# Substitutions in a minibinder against an Hpt domain-containing protein

The target was an Hpt domain-containing protein from Pseudarthrobacter.

Target sequence: MKEMHALGHPLLESTVLDRLRDGDDNDSDIWRLFIRNYIGLLPRRIERVRLCLTSADFEGAMDSVLSLRSSSEMVGAERLAALTGHLQAALRTASEHDVTTALPGMARAHLDDLSRCAIQTKNRLLQVLS

Starting binder sequence: DDELEELLNIILDKLPHSYARKIDKARSSSGDDSDEEVKKLINKMIKAQLKSIRIIKKIAKAAKKKKD

The two are predicted to dock like this:
Amino acid sequence: MKEMHALGHPLLESTVLDRLRDGDDNDSDIWRLFIRNYIGLLPRRIERVRLCLTSADFEGAMDSVLSLRSSSEMVGAERLAALTGHLQAALRTASEHDVTTALPGMARAHLDDLSRCAIQTKNRLLQVLS
Amino acid sequence: DDELEELLNIILDKLPHSYARKIDKARSSSGDDSDEEVKKLINKMIKAQLKSIRIIKKIAKAAKKKKD
């Protein structure tokens, strides 16, 4: 599909969050802390991606992208996970070429979409916590 | 609550990182069931995160009670 992009994914996949809230322990403070932890770390994870890309640090970029992707999947943030997956694929392609040239360009190509989606994701999760 | 949240941020920042390479390896496998293995790892990560939150919350509660 030529236009396989993140808009084909929901901002939040509700079944993940529903299972968290309806878990056996039935302690609302636990799932709320789970979500607050993700929200609190999200800016740091995105900034680490930006720093590693702009400095052409391939191993750091891959680590930070994988961490952002896995943490987003953990809370059901499917759109952000998909956007991060696109960046991960771009990094794999770059590993076969000159990463010094390619990685700063990936920051310009991907980070605006990631940052906007992260803000939307945070705002939706804050609504879930209210 | 702020003290508990900071402990969670420090300790739990590392847990998705520790699972990330395993999930990536499972996702890169050529097997037809790679999606199921990825789902299993994500579920394990969720359970580990919840367990860590429960432990940290108990420690924070015990420390506050002792202080009082």

All structures here were computer models of the binder with its target, and all outcomes were predicted from them rather than measured.

Trial 1. Ala20Lys + Arg27Tyr + Ile53Asn made the binder's predicted affinity much lower than that of the starting design, which served as the baseline. The variant could not be placed reliably on the target. In the baseline, Ala20 and Arg27 of the first helix had met target Leu66 and Glu73, respectively, while Ile53 of the second lay against target Ile30, Leu33 and Phe34. Losing the salt bridge to Glu73 or putting a polar asparagine on that hydrophobic patch could each have been costly.

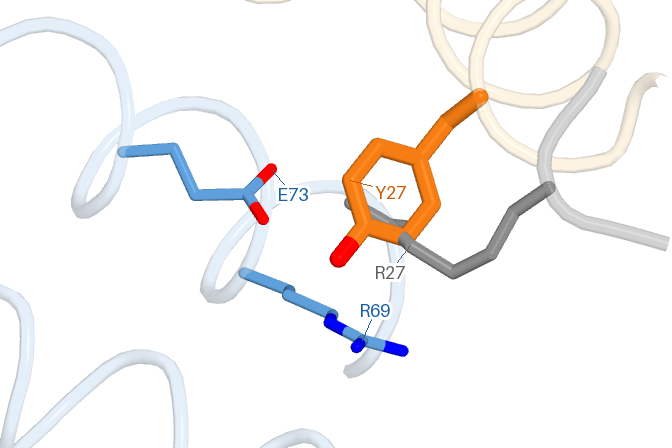
Arg27Tyr near target Arg69 and Glu73, with the variant laid onto the baseline pose; the old side chain is gray, the new one orange and the target's residues blue. Here and below, any dashes link polar atoms that lie close in one sampled model; the text counts only contacts that most of the models share.

Trial 2. Glu5Asp + Gln49Asp was predicted to be very harmful. Binder Glu5 had formed a salt bridge with target Arg36, but the shorter aspartate found no steady partner. Asp49, on the second helix, still lay against target Phe34 and Met74 but lacked the glutamine's hydrogen bond to Asn37. A charge beside these nonpolar side chains was probably unfavorable.

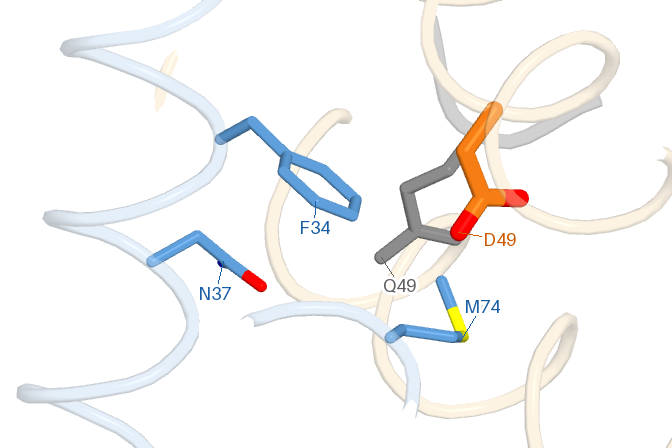
Gln49Asp with target Phe34, Asn37 and Met74.

Trial 3. Asn9Ser + Gln49Met gave a poorer predicted binder. Ser9, on the first helix, kept the hydrogen bond to target Asn37 but no longer reached Leu41. Met49 retained contact with target Phe34 and Met74 while giving up its own bond to Asn37. Binder Ile46 and Leu50 also came away from Phe34, suggesting that a more hydrophobic side chain had not made a better fit.

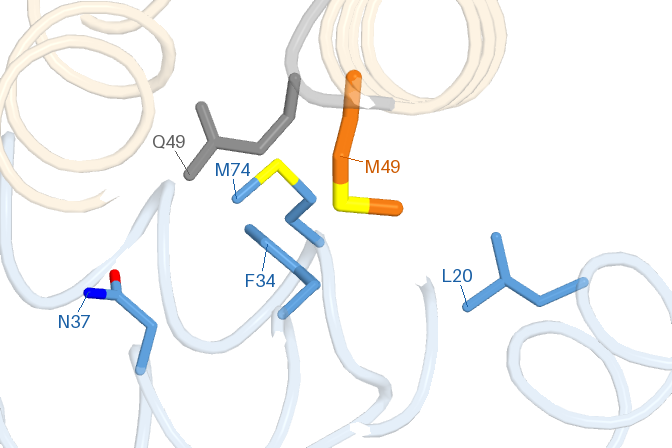
Gln49Met with target Leu20, Phe34, Asn37 and Met74.

Trial 4. With Asp24Arg + Gln49Val, predicted affinity fell steeply, and modeling gave no dependable complex. Asp24, on the binder's first helix, had rested on target Leu66, hydrogen-bonded to Gln88 and formed a salt bridge with Arg92. Arginine would face that positive charge with another, while valine at binder position 49 could not reproduce the hydrogen bond to target Asn37.

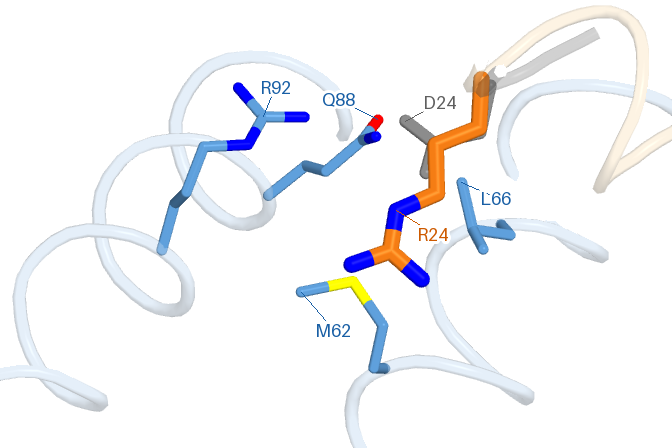
Asp24Arg with target Met62, Leu66, Gln88 and Arg92.

Trial 5. Ile42Asp + Ile46Leu was predicted to be strongly harmful, leaving the binder's position uncertain. On the second helix, Ile42 had lain against target Glu73, and Ile46 against Phe34 and Met74. Aspartate beside Glu73 may have been repelled. Leucine preserved hydrophobicity but changed the branching, so it could not be assumed harmless.

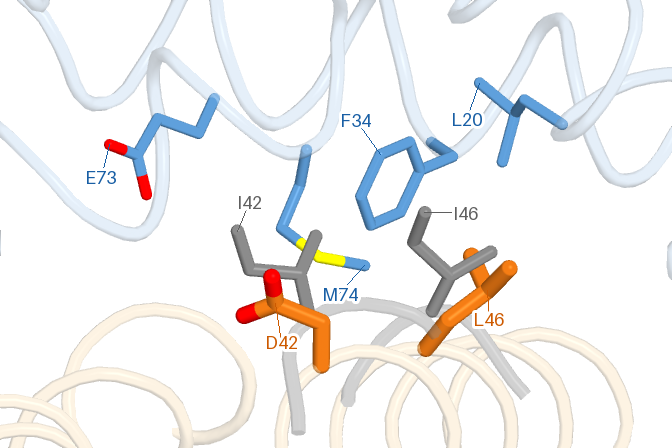
Ile42Asp and Ile46Leu with target Leu20, Phe34, Glu73 and Met74.

Trial 6. Ile23Thr + Ile46Tyr produced a far poorer predicted binder, with no trustworthy arrangement on the target. Binder Ile23 had only grazed target Ser70 and Glu73, so its contacts explained little. The bulkier tyrosine at binder position 46 may have fitted less well against target Phe34 and Met74, although the two effects could not be separated.

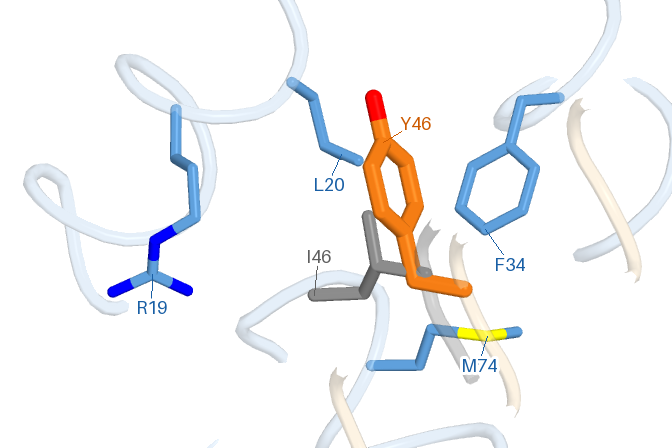
Ile46Tyr with target Arg19, Leu20, Phe34 and Met74.

Trial 7. Predicted affinity was much lower after Asp24Leu + Arg54Gly, and no convincing complex emerged. Leucine could not supply binder Asp24's polar bonds to target Gln88 and Arg92. Glycine removed the side chain that had touched target Ile30, and its flexibility may also have weakened the binder's second helix.

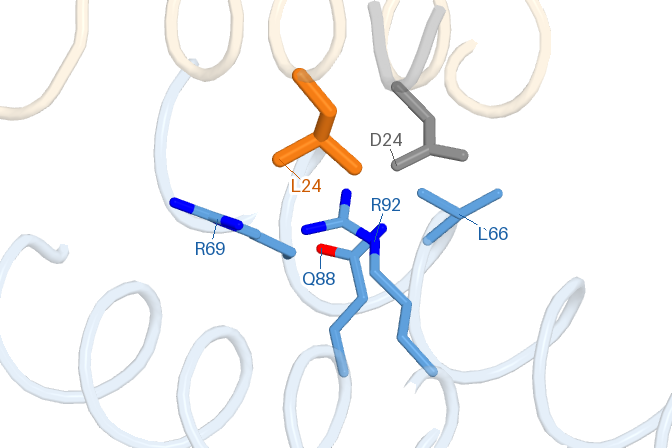
Asp24Leu with target Leu66, Arg69, Gln88 and Arg92.

Trial 8. Glu5Leu + Leu50Val gave a better predicted binder. Leu5 exchanged the salt bridge with target Arg36 for packing against Arg36 and Leu33. The smaller Val50, on the second helix, kept contact with target Phe34 but left Leu20. Elsewhere, binder Asp13 gained a salt bridge with target Arg44, and binder His17 reached Asp63. Added nonpolar contact or a small resettling of the helices may have accounted for the gain. This variant became the baseline.

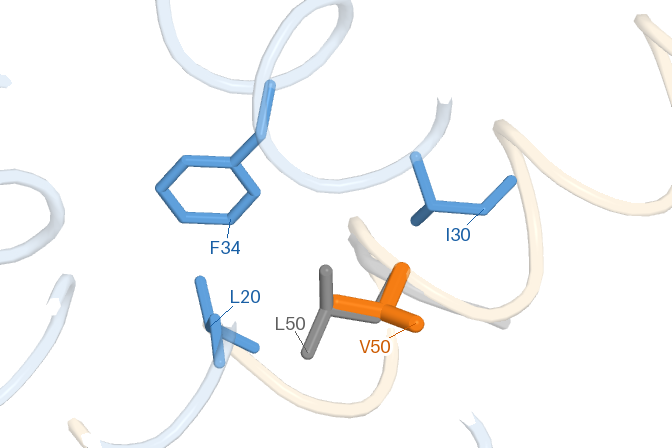
Leu50Val with target Leu20, Ile30 and Phe34.

Trial 9. Ala20Thr + Ile46Tyr was predicted to be harmful. Binder Thr20 stayed on target Leu66, and Tyr46 kept Phe34 and Met74 while trading target Val16 for Leu20. However, binder Pro16 lost its contacts with target Ser70 and Ser71, and binder His17 left Asp63. The larger side chains may have displaced the first helix. Since a complex formed here, Tyr46 did not by itself rule out docking.

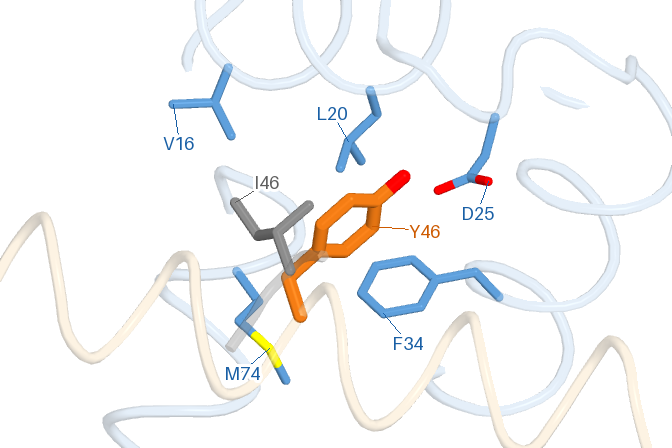
Ile46Tyr with target Val16, Leu20, Asp25, Phe34 and Met74.

Trial 10. Ala20Val + Asp24Arg + Ile42Arg lowered predicted affinity sharply, and the binder had no reliable placement. Valine added bulk where binder Ala20 had met target Leu66, and Arg24 again removed the negative partner of target Arg92. Binder Arg42 might in principle have paired with target Glu73, but any such benefit did not rescue the combination.

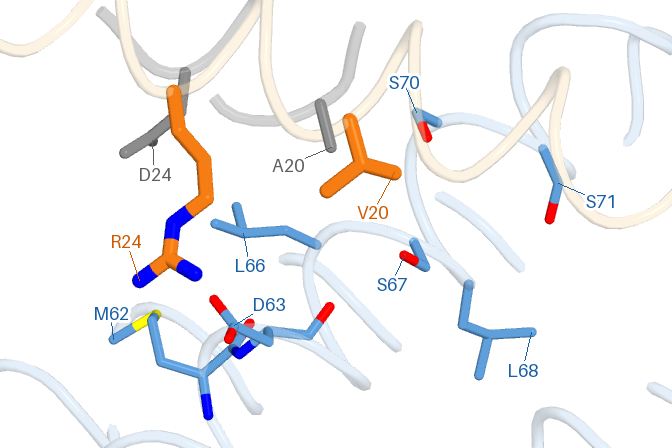
Ala20Val and Asp24Arg, laid onto the baseline pose, with target residues including Asp63, Leu66, Ser67 and Ser70.

Trial 11. Leu8Phe + Arg27Lys made a much poorer predicted binder. Leu8, on the first helix, had touched target Leu33 and made a backbone hydrogen bond with Asn37, whereas Phe8 held no lasting contact. Binder Lys27 preserved the salt bridge to target Glu73 but lost the packing against Arg69, while remaining near its positive charge. Binder Leu4 also left target Leu33, suggesting that the start of the helix had shifted.

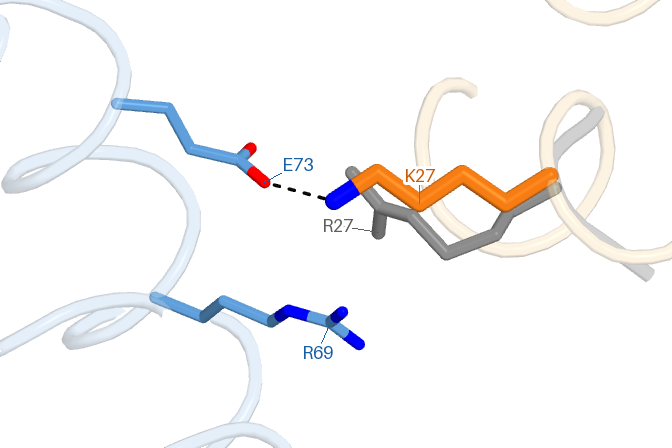
Arg27Lys with target Arg69 and Glu73.

Trial 12. Leu12Val + Asp24Asn was predicted to be very harmful. Binder Leu12 had only brushed the target, while Val12 settled against Phe34, Asn37 and Leu41. Binder Asn24 kept contact with target Leu66 and Gln88, but its link to Arg92 became a hydrogen bond instead of a salt bridge. Because asparagine closely resembles aspartate in shape, the missing charge was a plausible cause, although contacts also rearranged along the first helix.

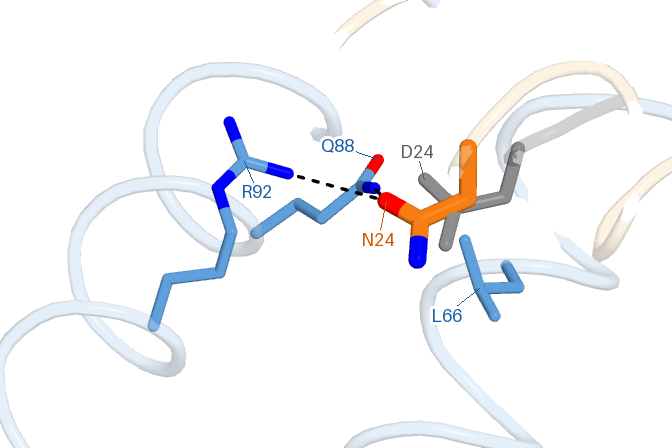
Asp24Asn with target Leu66, Gln88 and Arg92.

Trial 13. Leu5Gln + Arg21Trp + Arg54Lys gave lower predicted affinity. Binder Gln5 lost the leucine's hold on target Leu33 and Arg36. Trp21, on the first helix, spread over target Met62, Asp63 and Leu66, replacing the salt bridge to Asp63 with a hydrogen bond. Binder Lys54 retained the arginine's contacts with target Asp25 and Ile30. The broad aromatic contact apparently did not compensate for what was lost.

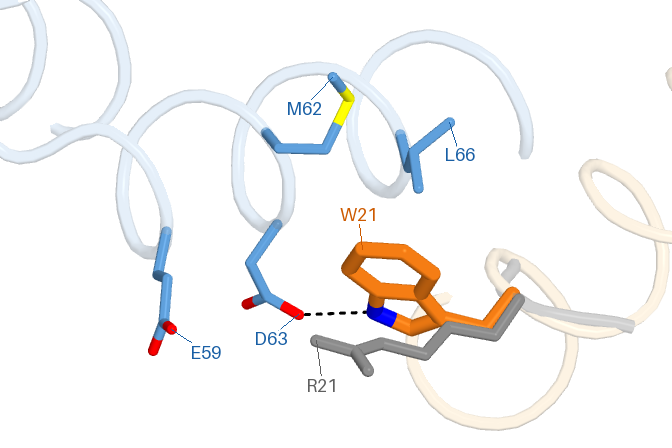
Arg21Trp with target Glu59, Met62, Asp63 and Leu66.

Trial 14. A far poorer predicted binder resulted from Leu4Val + Arg27Gln, and its orientation on the target was unresolved. Binder Leu4 had touched target Leu33, which the shorter valine might not reach. Glutamine at binder position 27 removed the like charge beside target Arg69, but also the salt bridge with Glu73, probably an unfavorable exchange.

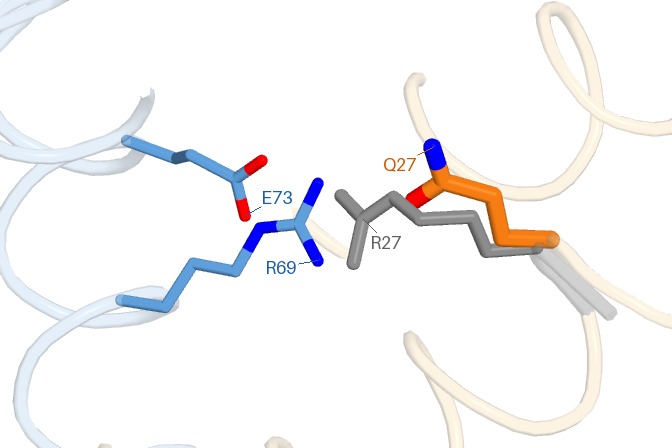
Arg27Gln, laid onto the baseline pose, with target Arg69 and Glu73.

Trial 15. Asp13Val + Pro16Thr + Lys57Arg was predicted to be helpful. Binder Val13 kept contact with target Leu41 but surrendered salt bridges to Arg44 and Arg48. Binder Thr16 lost the proline's backbone bond to target Ser70, gaining a hydrogen bond to Arg45 and packing against Arg45 and Ser67. Binder Arg57 kept the salt bridges to target Asp27 and Asp29 and also touched Ile30.

These gains, and perhaps the removal of proline from a helix, seemed to outweigh the losses, which included the contacts of binder Leu4 and Leu8 with target Leu33. All three substitutions entered the baseline.

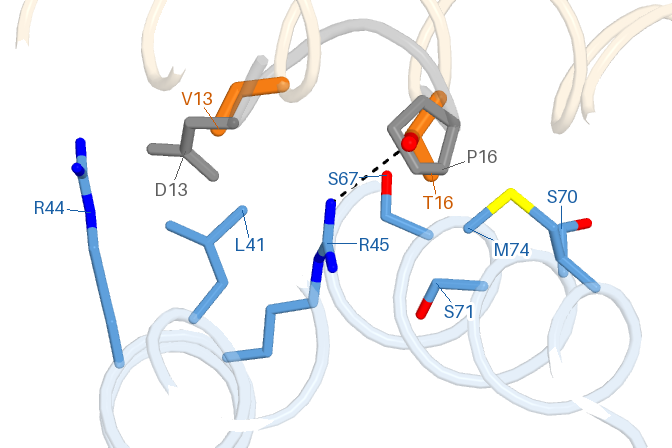
Asp13Val and Pro16Thr with target Leu41, Arg44, Arg45, Ser67, Ser70, Ser71 and Met74.

Trial 16. Predicted affinity was higher with Asn9His + His17Ser. Binder Asn9 had by then only skimmed target Asn37; His9 hydrogen-bonded to it and lay against Leu41. Binder Ser17 replaced simple contact with target Asp63 with a hydrogen bond. Binder Glu6 also gained a salt bridge with target Arg44, although binder Arg57 lost its bridge to Asp29. Better polar pairing along the first helix was a likely explanation, and the variant became the baseline.

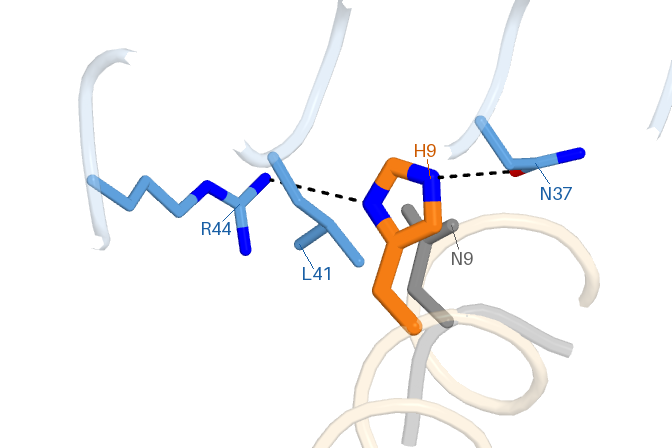
Asn9His with target Asn37, Leu41 and Arg44.

Trial 17. Ala20Lys + Asp24Ser was predicted to be severely harmful. Binder Lys20 stayed on target Leu66 and added a salt bridge to Asp63 and a hydrogen bond to Ser67, but binder Ser17 lost its bond to Asp63. Binder Ser24 left target Leu66 and Gln88 and made only a hydrogen bond with Arg92. The lysine may have competed with Ser17 for a partner while the aspartate's role went unfilled.

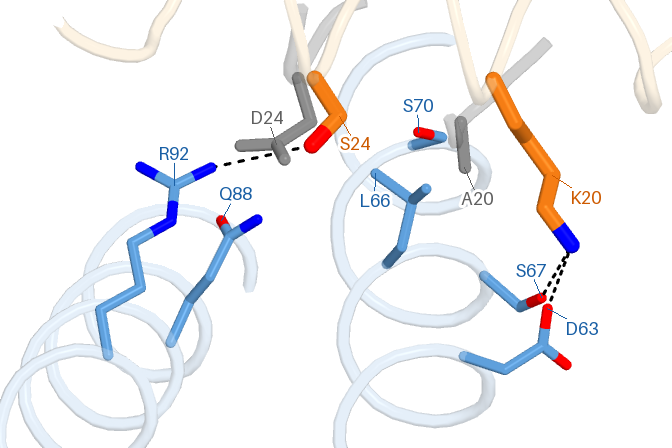
Ala20Lys and Asp24Ser with target Asp63, Leu66, Ser67, Ser70, Gln88 and Arg92.

Trial 18. Arg27Glu + Arg57Lys left predicted affinity far lower, with no credible docked structure. Glutamate at binder position 27 could have complemented target Arg69, but it also faced Glu73 with a like charge. Binder Arg57 had paired with target Asp27, as lysine had in earlier baselines, so the charge reversal was the more likely cause.

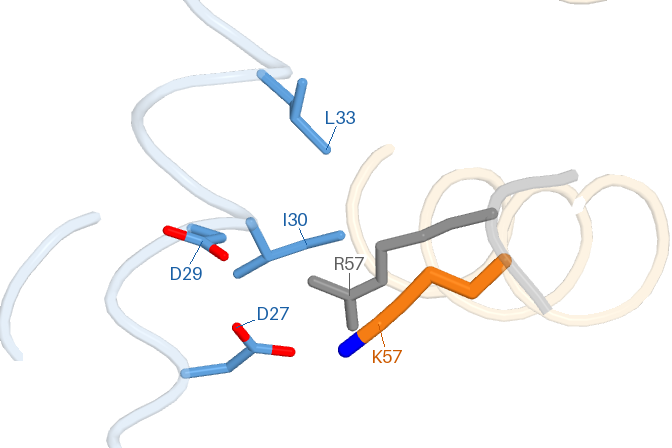
Arg57Lys, laid onto the baseline pose, with target Asp27, Asp29, Ile30 and Leu33.

The best design was that of trial 16, a far better predicted binder than the starting design, with a confidently modeled interface. It carried Glu5Leu + Asn9His + Asp13Val + Pro16Thr + His17Ser + Leu50Val + Lys57Arg.

Final binder sequence: DDELLELLHIILVKLTSSYARKIDKARSSSGDDSDEEVKKLINKMIKAQVKSIRIIRKIAKAAKKKKD

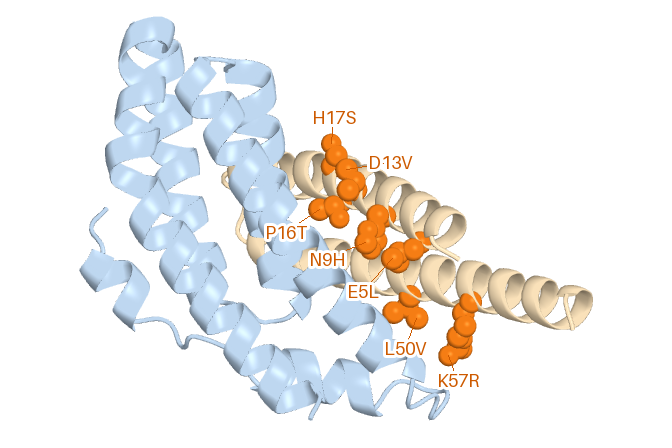
The final complex, with the target pale blue, the binder pale orange and the side chains that differ from the start shown as orange spheres.

Because substitutions were always combined, the preferences at individual positions remained inferences. The predictions most consistently favored keeping binder Asp24, opposite target Gln88 and Arg92, and binder Arg27, against target Arg69 and Glu73. Every variant that changed either was a much poorer predicted binder, even with a similar replacement. Between and beyond such charge pairs, the models favored a small Ala20 on target Leu66, binder Arg21 at target Asp63, and positive side chains at binder positions 54 and 57 for target Asp25 and Asp27.

On the second helix, the predictions favored aliphatic Ile46, Val50 and Ile53, together with Gln49, over the target's hydrophobic Ile30, Leu33, Phe34 and Met74. Binder Ile42 and Met45 extended that contact to target Glu73 and Ser70. The first helix offered the most room for improvement, ending with Leu12 and Val13 on target Leu41, and with Glu6, His9, Thr16 and Ser17 making polar bonds to target Arg44, Asn37, Arg45 and Asp63, respectively.

The predictions argued against removing or reversing the charges at binder positions 24 and 27, enlarging position 20, placing tyrosine at 46, replacing Gln49, or introducing aspartate or asparagine along the hydrophobic face of the second helix.